User: Which surface of this target, a small heat shock protein (SHSP) domain from a flowering plant, does the nanobody cover?

Target: FREDSMVIDVGEPADWVKINVRQTKECFEIYALVPGLLREEVHVQSDPAGRLVITGDPDQPDNPWGITAFKKVINLPLRIDPHQTSAVVTLHGQLFVRAPFGHPDM

Starting nanobody: EVQLVESGGGLVQPGGSLRLSCAASGYTFSINIMGWYRQAPGKGREFVAAIFIGGATNYADSVKGRFTISRDNSKNTVYLQMNSLRAEDTAVYYCAALLAGRGYDPYWGQGTQVTVSS

The two are predicted to dock like this:
């Protein structure tokens, strides 16, 4: 997938937040480079239609680095299961979101 | 862990130029932002410039138009081109790198001295 075609900024553009999406047999894997933010400063929400929202809310909005709040909407091409979606900050300092595919029941 | 090594400091006349380099090693894939701070004798560290992995930059007002930060992601190296140097630019320059999950607590290099004197 091309990042530009599925990822939308809400509000001011946050081109400095880099998002990579990979599709496996069972899930989407989303890697986000978010500078400095603690896990509790990053929020991940999703819905079964494949909409994934990542927001960053820096505790120090006047920081000298120029890190500001952001909201990214990722439109995944398949249904997902929000109850099984997880997000962690990896040992290598990336935000990693795993979004397993959802069931098409009903 | 990340290690940062600066180079390129030295003695230069006012109006002159220097180029600093900072090479990162270790867990470098996650470094979204690198930058430079400086510390003059008897003062705290002050922000100089930062560059995001995608190329966006931020500068302290005191260096805008004179300093240019750049990076080579294939070498995990950031550069600070310093032009039109002034005596007030004399300081130890520290490279800094910021990863997710650390707040605003960067990894620091050991510093490189820049001295501007006639």
């Amino acid at each position: 997938f091309r990042e530009d075609s599925m990822v939308i900024d809400v509000g001011e553009p946050a081109d400095w937040v880099k998002i990579n999406v990979r599709q496996t047999k069972e899930c989407f894997e989303i890697y986000a480079l978010v500078p400095g933010l603690l896990r509790e400063e990053v929020h991940v929400q999703s819905d079964p239609a494949g909409r994934l929202v990542i927001t960053g809310d820096p505790d120090q909005p006047d920081n000298p680095w120029g890190i500001t709040a952001f909201k990214k909407v990722i439109n995944l091409p398949l249904r997902i299961d929000p109850h099984q979606t997880s997000a962690v900050v990896t040992l290598h300092g990336q935000l990693f979101v795993r979004a397993p595919f959802g069931h098409p029941d009903m | 862990e990340v290690q940062l090594v600066e180079s390129g400091g030295g003695l230069v006349q006012p109006g002159g130029s220097l180029r600093l380099s900072c090479a990162a090693s270790g867990y470098t894939f996650s470094i979204n932002i690198m930058g430079w701070y400086r510390q003059a004798p008897g003062k705290g560290r002050e922000f100089v410039a930062a560059i995001f992995i995608g190329g966006a930059t931020n500068y302290a007002d005191s260096v805008k138009g004179r300093f240019t930060i750049s990076r080579d992601n294939s070498k995990n190296t950031v550069y600070l081109q310093m032009n039109s140097l002034r005596a007030e630019d004399t300081a130890v320059y520290y490279c800094a790198a910021l990863l997710a999950g650390r707040g605003y607590d960067p990894y620091w290099g050991q510093g490189t001295q820049v001295t501007v004197s006639s």

Model: It covers mostly loops: the target's Trp16, the stretch from Leu33 to Leu37, the Gln60 to Ile67 segment including Trp65, and His92 with Gly93. Both chains are numbered sequentially, without antibody numbering. All structures and outcomes here are model predictions, which experiments might not bear out.

User: What happens with N32S+A50Y?

Model: This variant ranks far lower than the start. In CDR1, Asn32 originally hydrogen-bonds to the target backbone at Trp16 and Leu33, while Ala50 in CDR2 rests against the target's Trp65. Serine shortens one side chain and tyrosine greatly enlarges the other, but the variant cannot be placed reliably, so neither can be singled out.

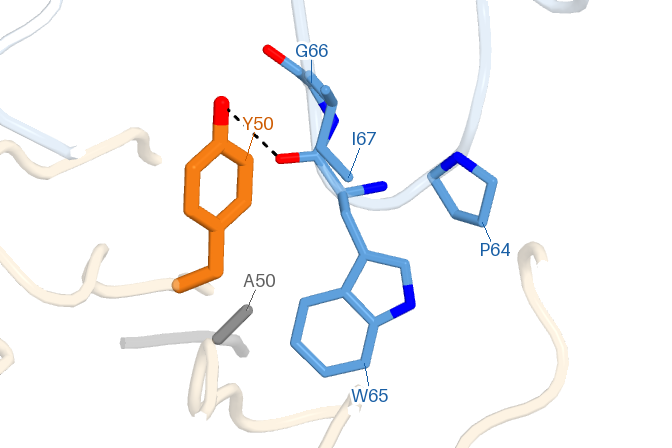
A50Y near the target's Pro64, Trp65 and Ile67, with the old side chain gray, the new one orange and target residues blue. These views use one predicted model apiece and draw its polar contacts as dashes; the text counts only contacts that most of the models share.

User: And N32I+G54K+G101W?

Model: It ranks lower, so the start remains the current lead. Isoleucine cannot make Asn32's side-chain hydrogen bonds, lysine brings positive charge near the target's Lys18, and tryptophan adds bulk where CDR3's Gly101 bonds backbone to backbone with the target's Leu37. Any of these might hurt, but the new pose is too uncertain to tell.

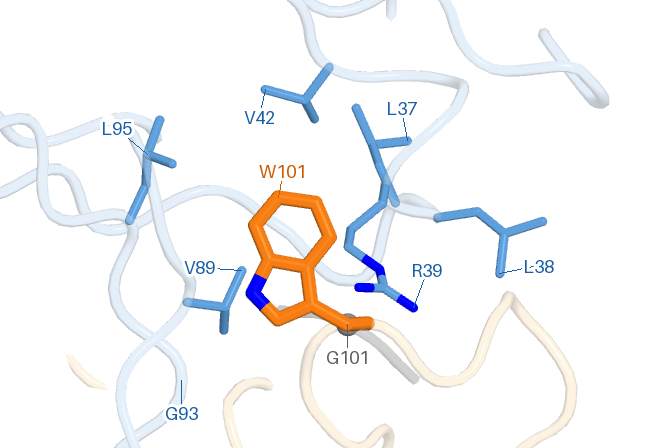
G101W with the target's Leu37, Leu38, Arg39 and Gly93.

User: How does S30Y+F52L fare?

Model: The predicted effect is positive, and this becomes the current lead. In CDR1, Ser30's hydrogen bond to the target's His92 backbone gives way to a tyrosine lying against the target's Leu91, a plausible hydrophobic partner. In CDR2, Leu52 keeps the target's Trp16 and Pro35 but no longer reaches Ile67. This variant alone cannot divide the credit.

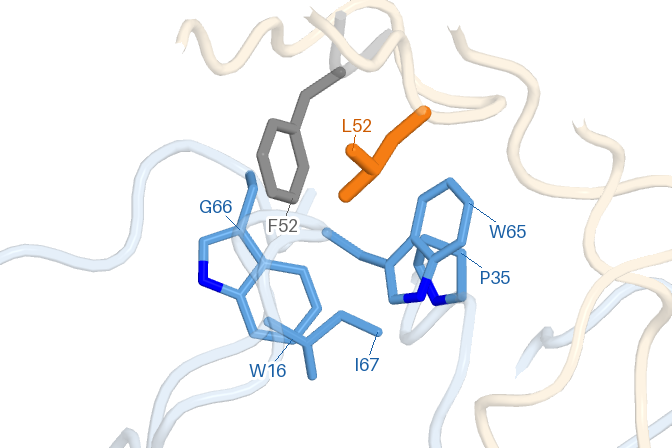
F52L beside the target's Trp16, Pro35 and Ile67.

User: What about reversing one of those with L52F?

Model: That ranks worse. Phenylalanine regains the target's Ile67, but the binder's Asn58 shifts its hydrogen bond from the target's Pro64 backbone to that of Trp65 and loses touch with Gly66. The larger ring may disturb its neighbors in this setting, and Leu52 stays.

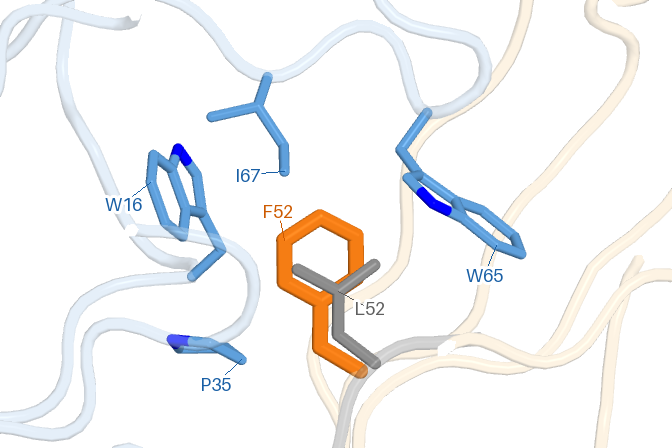
L52F among the target's Trp16, Pro35, Trp65 and Ile67.

User: What does Y104W do in CDR3?

Model: It is expected to give a weaker binder. In the current lead, Tyr104 hydrogen-bonds to the target's Glu41 and, through its backbone, to Trp65. Tryptophan extends to the target's Gly36 and Pro58 but loses these bonds, and the binder's Phe29 loses its backbone bond to the target's His92. The wider ring apparently fails to compensate.

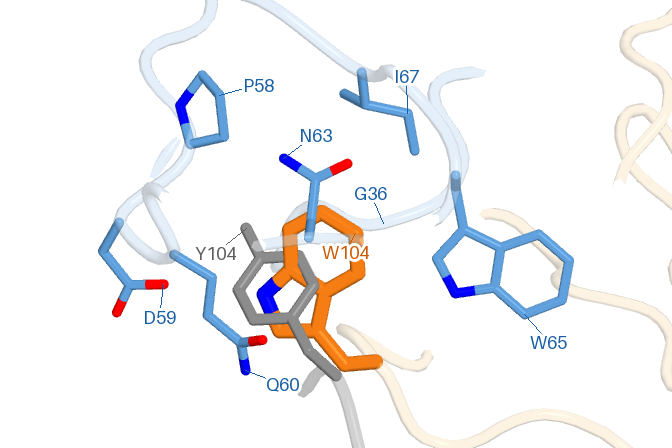
Y104W with the target's Gly36, Pro58, Gln60 and Trp65.

User: And N32K?

Model: The predicted effect is strongly negative. Asn32 sits against the target's Pro35 in the current lead, and with lysine no dependable pose emerges. A long, charged side chain may be hard to accommodate against that nonpolar ring.

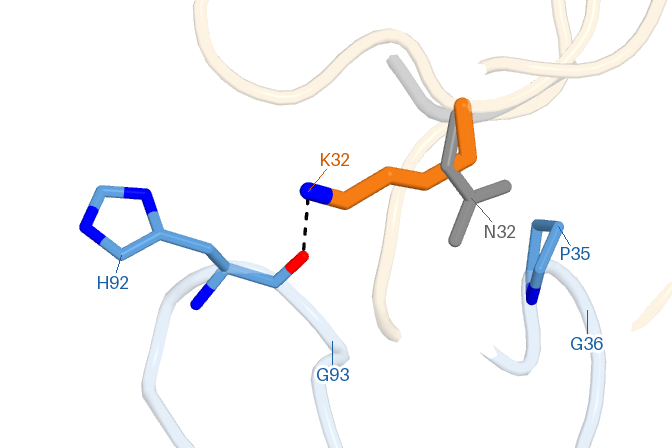
N32K near the target's Pro35, Gly36, His92 and Gly93.

User: How about A50I?

Model: It ranks much worse. Alanine's methyl group meets the target's Trp65, and branched isoleucine may need more room than is available there. That is an inference, since the variant's placement is unreliable.

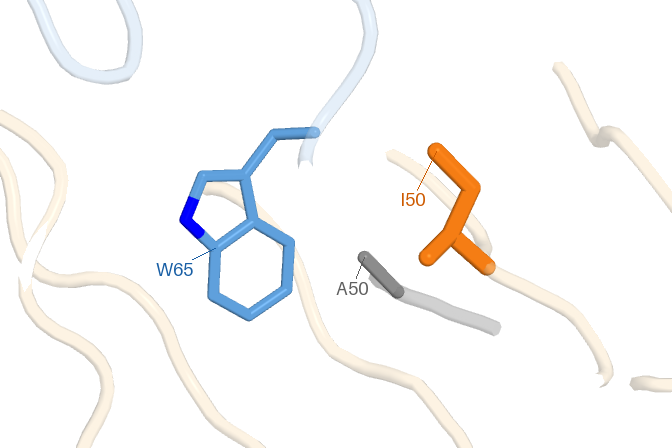
A50I next to the target's Trp65.

User: What comes of A56I+P106I?

Model: The pair ranks far below the current lead. Ala56 in CDR2 touches the target's Trp16, and Pro106 in CDR3 touches its Trp65. Both become bulkier, and losing proline may loosen the loop, but without a trustworthy pose the cause stays open.

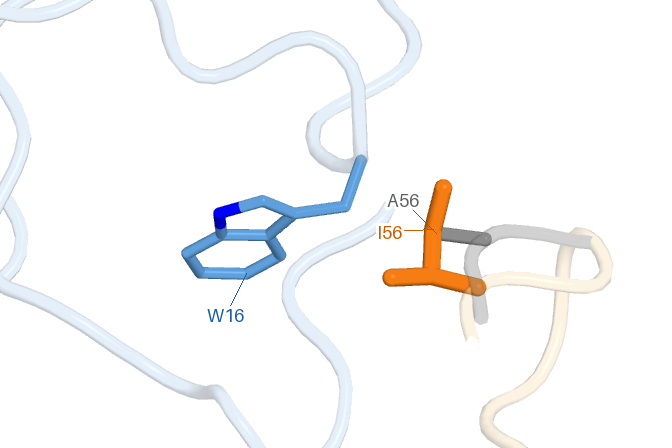
A56I beside the target's Trp16.

User: What does N32R bring?

Model: This variant is expected to be a much weaker binder. Arginine keeps the target's Pro35 and reaches Leu33 and Lys18, placing like charges close together. The binder's Asn58 and Tyr104 also lose contact with the target's Gly66 and Trp65, respectively. Together with lysine, this suggests that positive charge suits position 32 poorly.

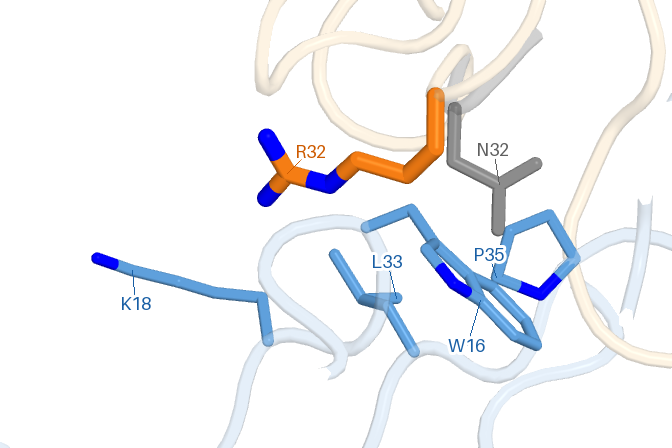
N32R with the target's Lys18, Leu33 and Pro35, the old binder laid onto the new pose.

User: And L98H+Y104W?

Model: Together they rank far lower. In CDR3, His98 retains leucine's contact with the target's Trp65 and adds Gly36. Trp104 hydrogen-bonds to the target's Asp59 in place of tyrosine's Glu41, while the binder's Tyr37 takes over from Asn58 in bonding to the target's Pro64 backbone. These exchanges do not explain so large a drop.

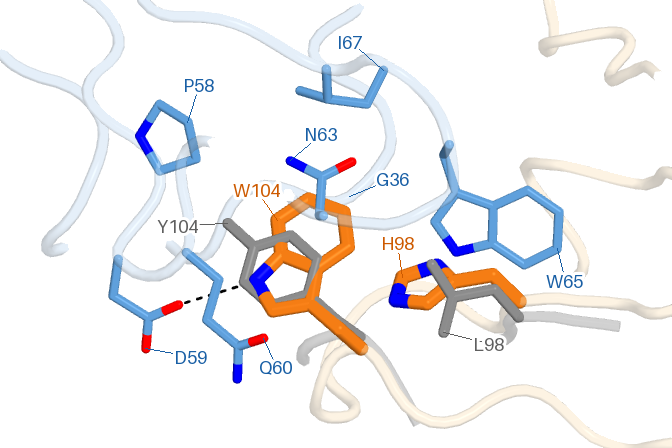
L98H+Y104W with the target's Gly36, Asp59, Gln60 and Trp65.

User: What about F29S+N32Q+Y104W?

Model: This variant ranks higher and becomes the current lead. Gln32 stays against the target's Pro35 and adds hydrogen bonds to the backbone of Gly36 and Gly93. Ser29 only grazes the target's His92, which Phe29 lay against, and Trp104 gains Gly36 while giving up the Glu41 bond. Since Y104W alone ranks lower, the CDR1 replacements probably matter, perhaps through glutamine's longer, uncharged reach, though neither is isolated.

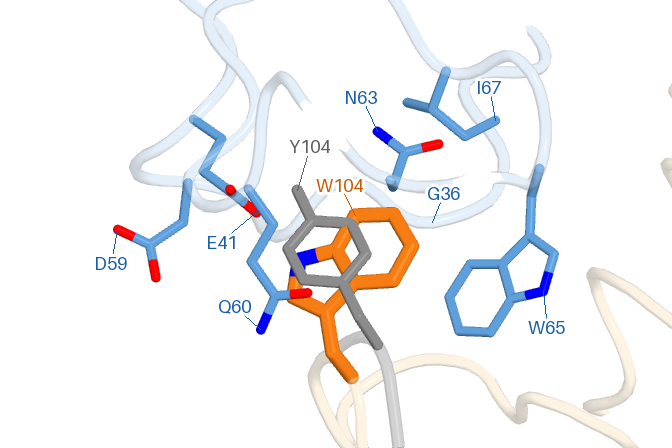
Y104W with the target's Gly36, Glu41, Gln60 and Trp65.

User: What is the effect of A50G?

Model: The ranking is essentially unchanged, and Ala50 stays. Glycine hardly reaches the target's Trp65, and a few contacts fade elsewhere, including the binder's Ile33 with the target's Ile67. The methyl group seems to contribute little, so leaving room may matter more here than filling it.

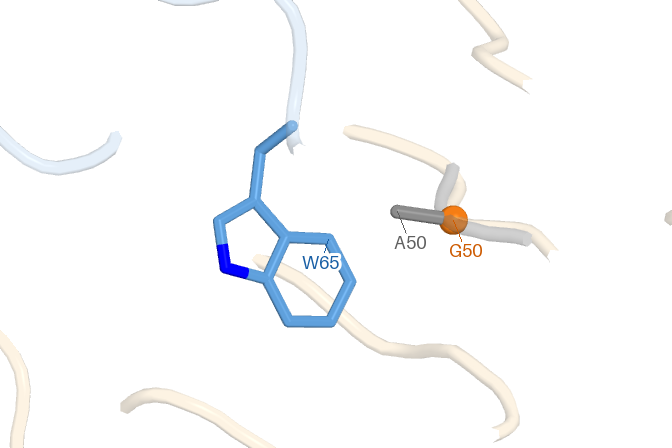
A50G beside the target's Trp65.

User: And G54N in CDR2?

Model: It ranks far worse. Gly54 only brushes the target's Lys18 and Leu33. Asparagine adds a hydrogen bond to the target's Trp16 backbone, but the binder's Gln32 loses its bond to the target's Gly93. The loop may depend on glycine's flexibility or small size, which a new bond cannot replace.

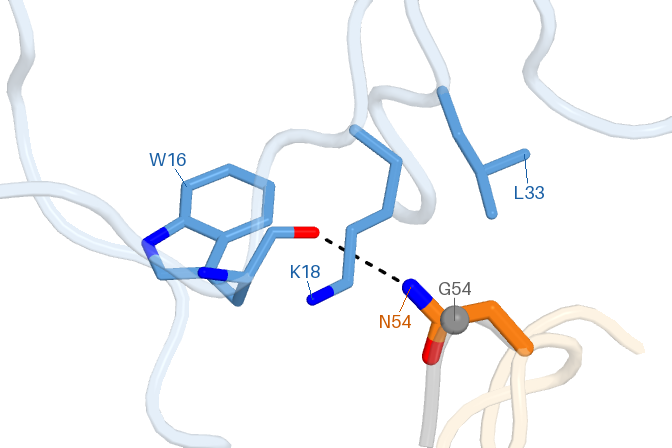
G54N near the target's Trp16, Lys18 and Leu33.

User: How does L98H do by itself?

Model: It ranks better and is carried forward. Histidine touches the target's Gly36 as well as Trp65, where its flat ring may fit better than leucine. The framework's Tyr37 moves off the target's Trp65 and replaces the binder's Asn58 in bonding to the Pro64 backbone. His98 and Trp104 ranked far lower together before Ser29 and Gln32 were present, so their value appears to depend on CDR1.

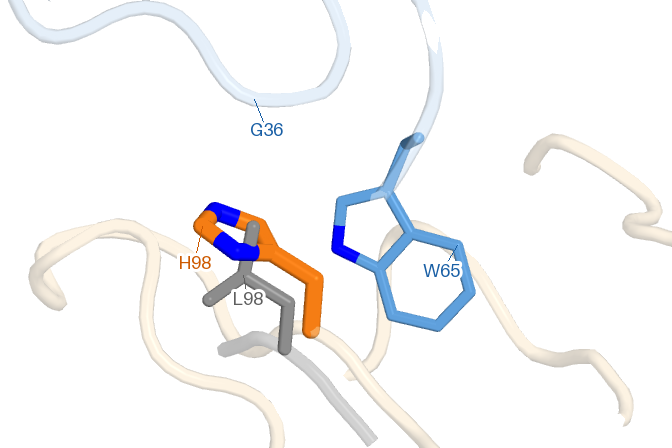
L98H with the target's Gly36 and Trp65.

User: What follows from I33L+A97L?

Model: The predicted effect is negative and large. In CDR1, Ile33 lies against the target's Pro35, Trp65 and Ile67, while Ala97 in CDR3 just skims Trp65. Changed branching or added bulk could spoil that fit, but the modelled complex is too uncertain to say which.

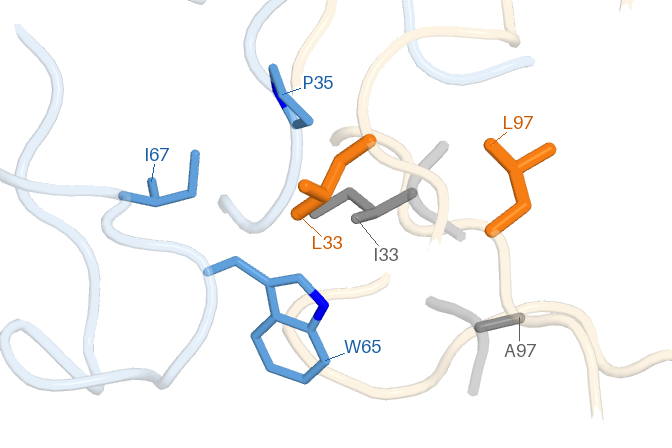
I33L+A97L around the target's Pro35, Trp65 and Ile67.

User: And Y30I+A96I+H98G?

Model: That variant ranks much lower. Ile30 keeps the target's His92 but loses Leu91. Ile96 touches the target's Trp65 as alanine did, whereas Gly98 loses Gly36 and nearly all contact with Trp65. Removing the rings plausibly leaves both patches less covered, although the replacements cannot be judged separately.

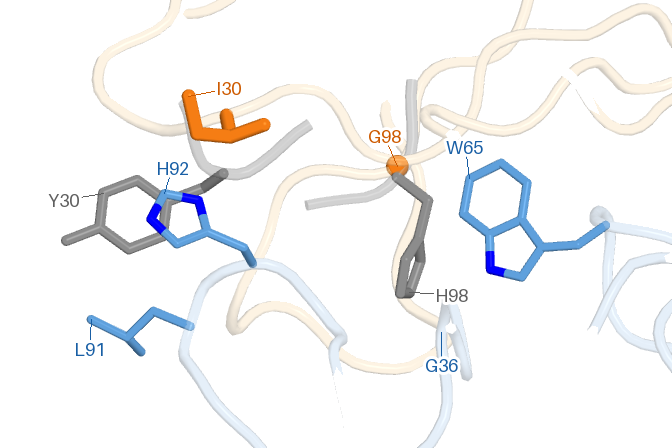
Y30I+H98G with the target's Gly36, Trp65, Leu91 and His92.

User: What does A50I do in the current lead?

Model: It ranks lower. Isoleucine still meets the target's Trp65, but the contacts around it shift. The binder's Gln32 gains a bond to the target's Leu91 backbone, while its Tyr30, Ile33 and Tyr37 lose packing against the target's His92, Pro35 and Pro64, respectively. This fits the idea that bulk at position 50 nudges the binder out of place.

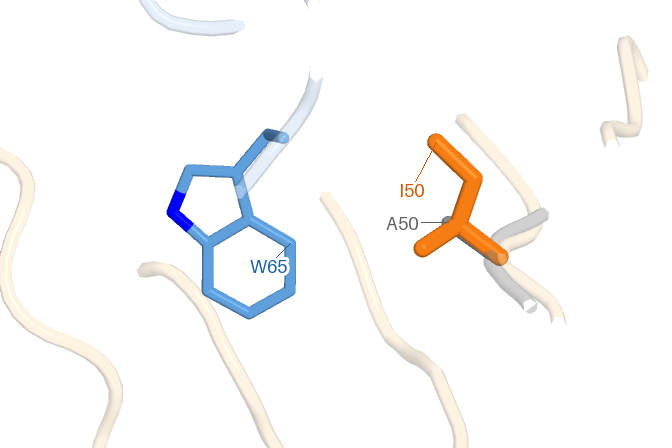
A50I against the target's Trp65.

User: And L52F in this background?

Model: It is expected to be a stronger binder and becomes the current lead. Phenylalanine keeps the target's Trp16 and Pro35 and adds Trp65 and Ile67, although the binder's Ile33 and Ile53 give up the target's Ile67 and Pro35, respectively. The same replacement ranked worse earlier, when it did not reach Trp65. The intervening changes may let the ring settle between the target's tryptophans.

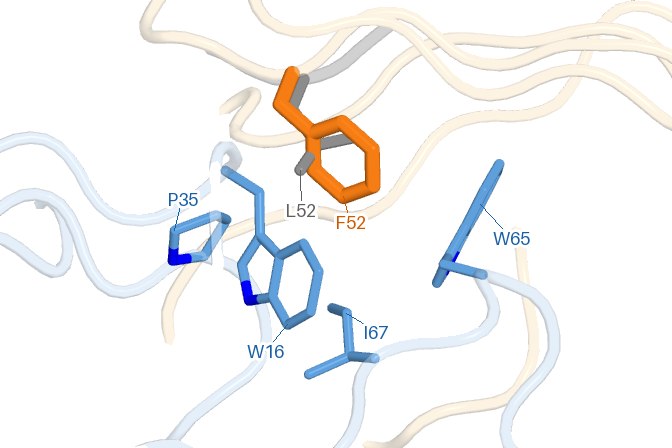
L52F with the target's Trp16, Pro35, Trp65 and Ile67.

User: Which design is best overall, and what does this target want from a binder?

Model: That last variant is best, ranking far higher than the start, with a confidently modelled interface. It carries F29S+S30Y+N32Q+L98H+Y104W, with the original Phe52 restored.

Final nanobody: EVQLVESGGGLVQPGGSLRLSCAASGYTSYIQIMGWYRQAPGKGREFVAAIFIGGATNYADSVKGRFTISRDNSKNTVYLQMNSLRAEDTAVYYCAAHLAGRGWDPYWGQGTQVTVSS

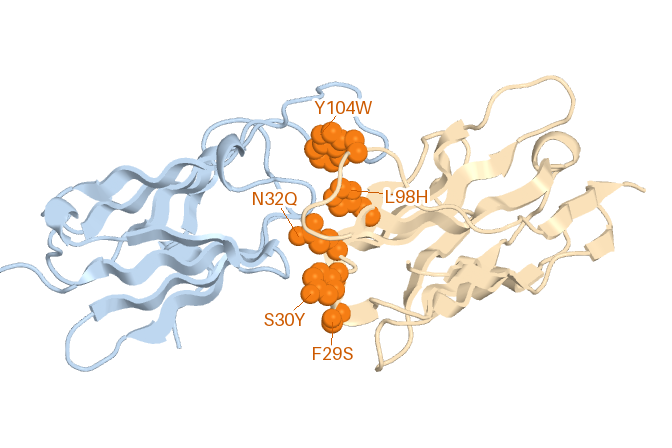
The whole final complex, with the target pale blue, the binder pale orange and side chains that differ from the start as orange spheres.

The predictions favor surrounding the target's Trp65 with the binder's rings, Phe52, His98, Trp104 and Pro106, alongside Ile33 and small residues at 50 and 96. Phe52 also covers the target's Trp16 and Pro35, while Trp104 spreads from Gly36 across the Pro58 to Ile67 loop and hydrogen-bonds to Asp59. In CDR1, they favor an uncharged amide at 32 that reaches the target's Gly36 backbone, with Tyr30 against the target's Leu91 and His92, and Ser29 bonded to that histidine.

They disfavor lysine or arginine at binder position 32, bulk at 50, and asparagine in place of Gly54. Phe52, His98 and Trp104 are favored only in combination with the rest of this design, since each also appears in a variant that ranks lower than the lead it came from.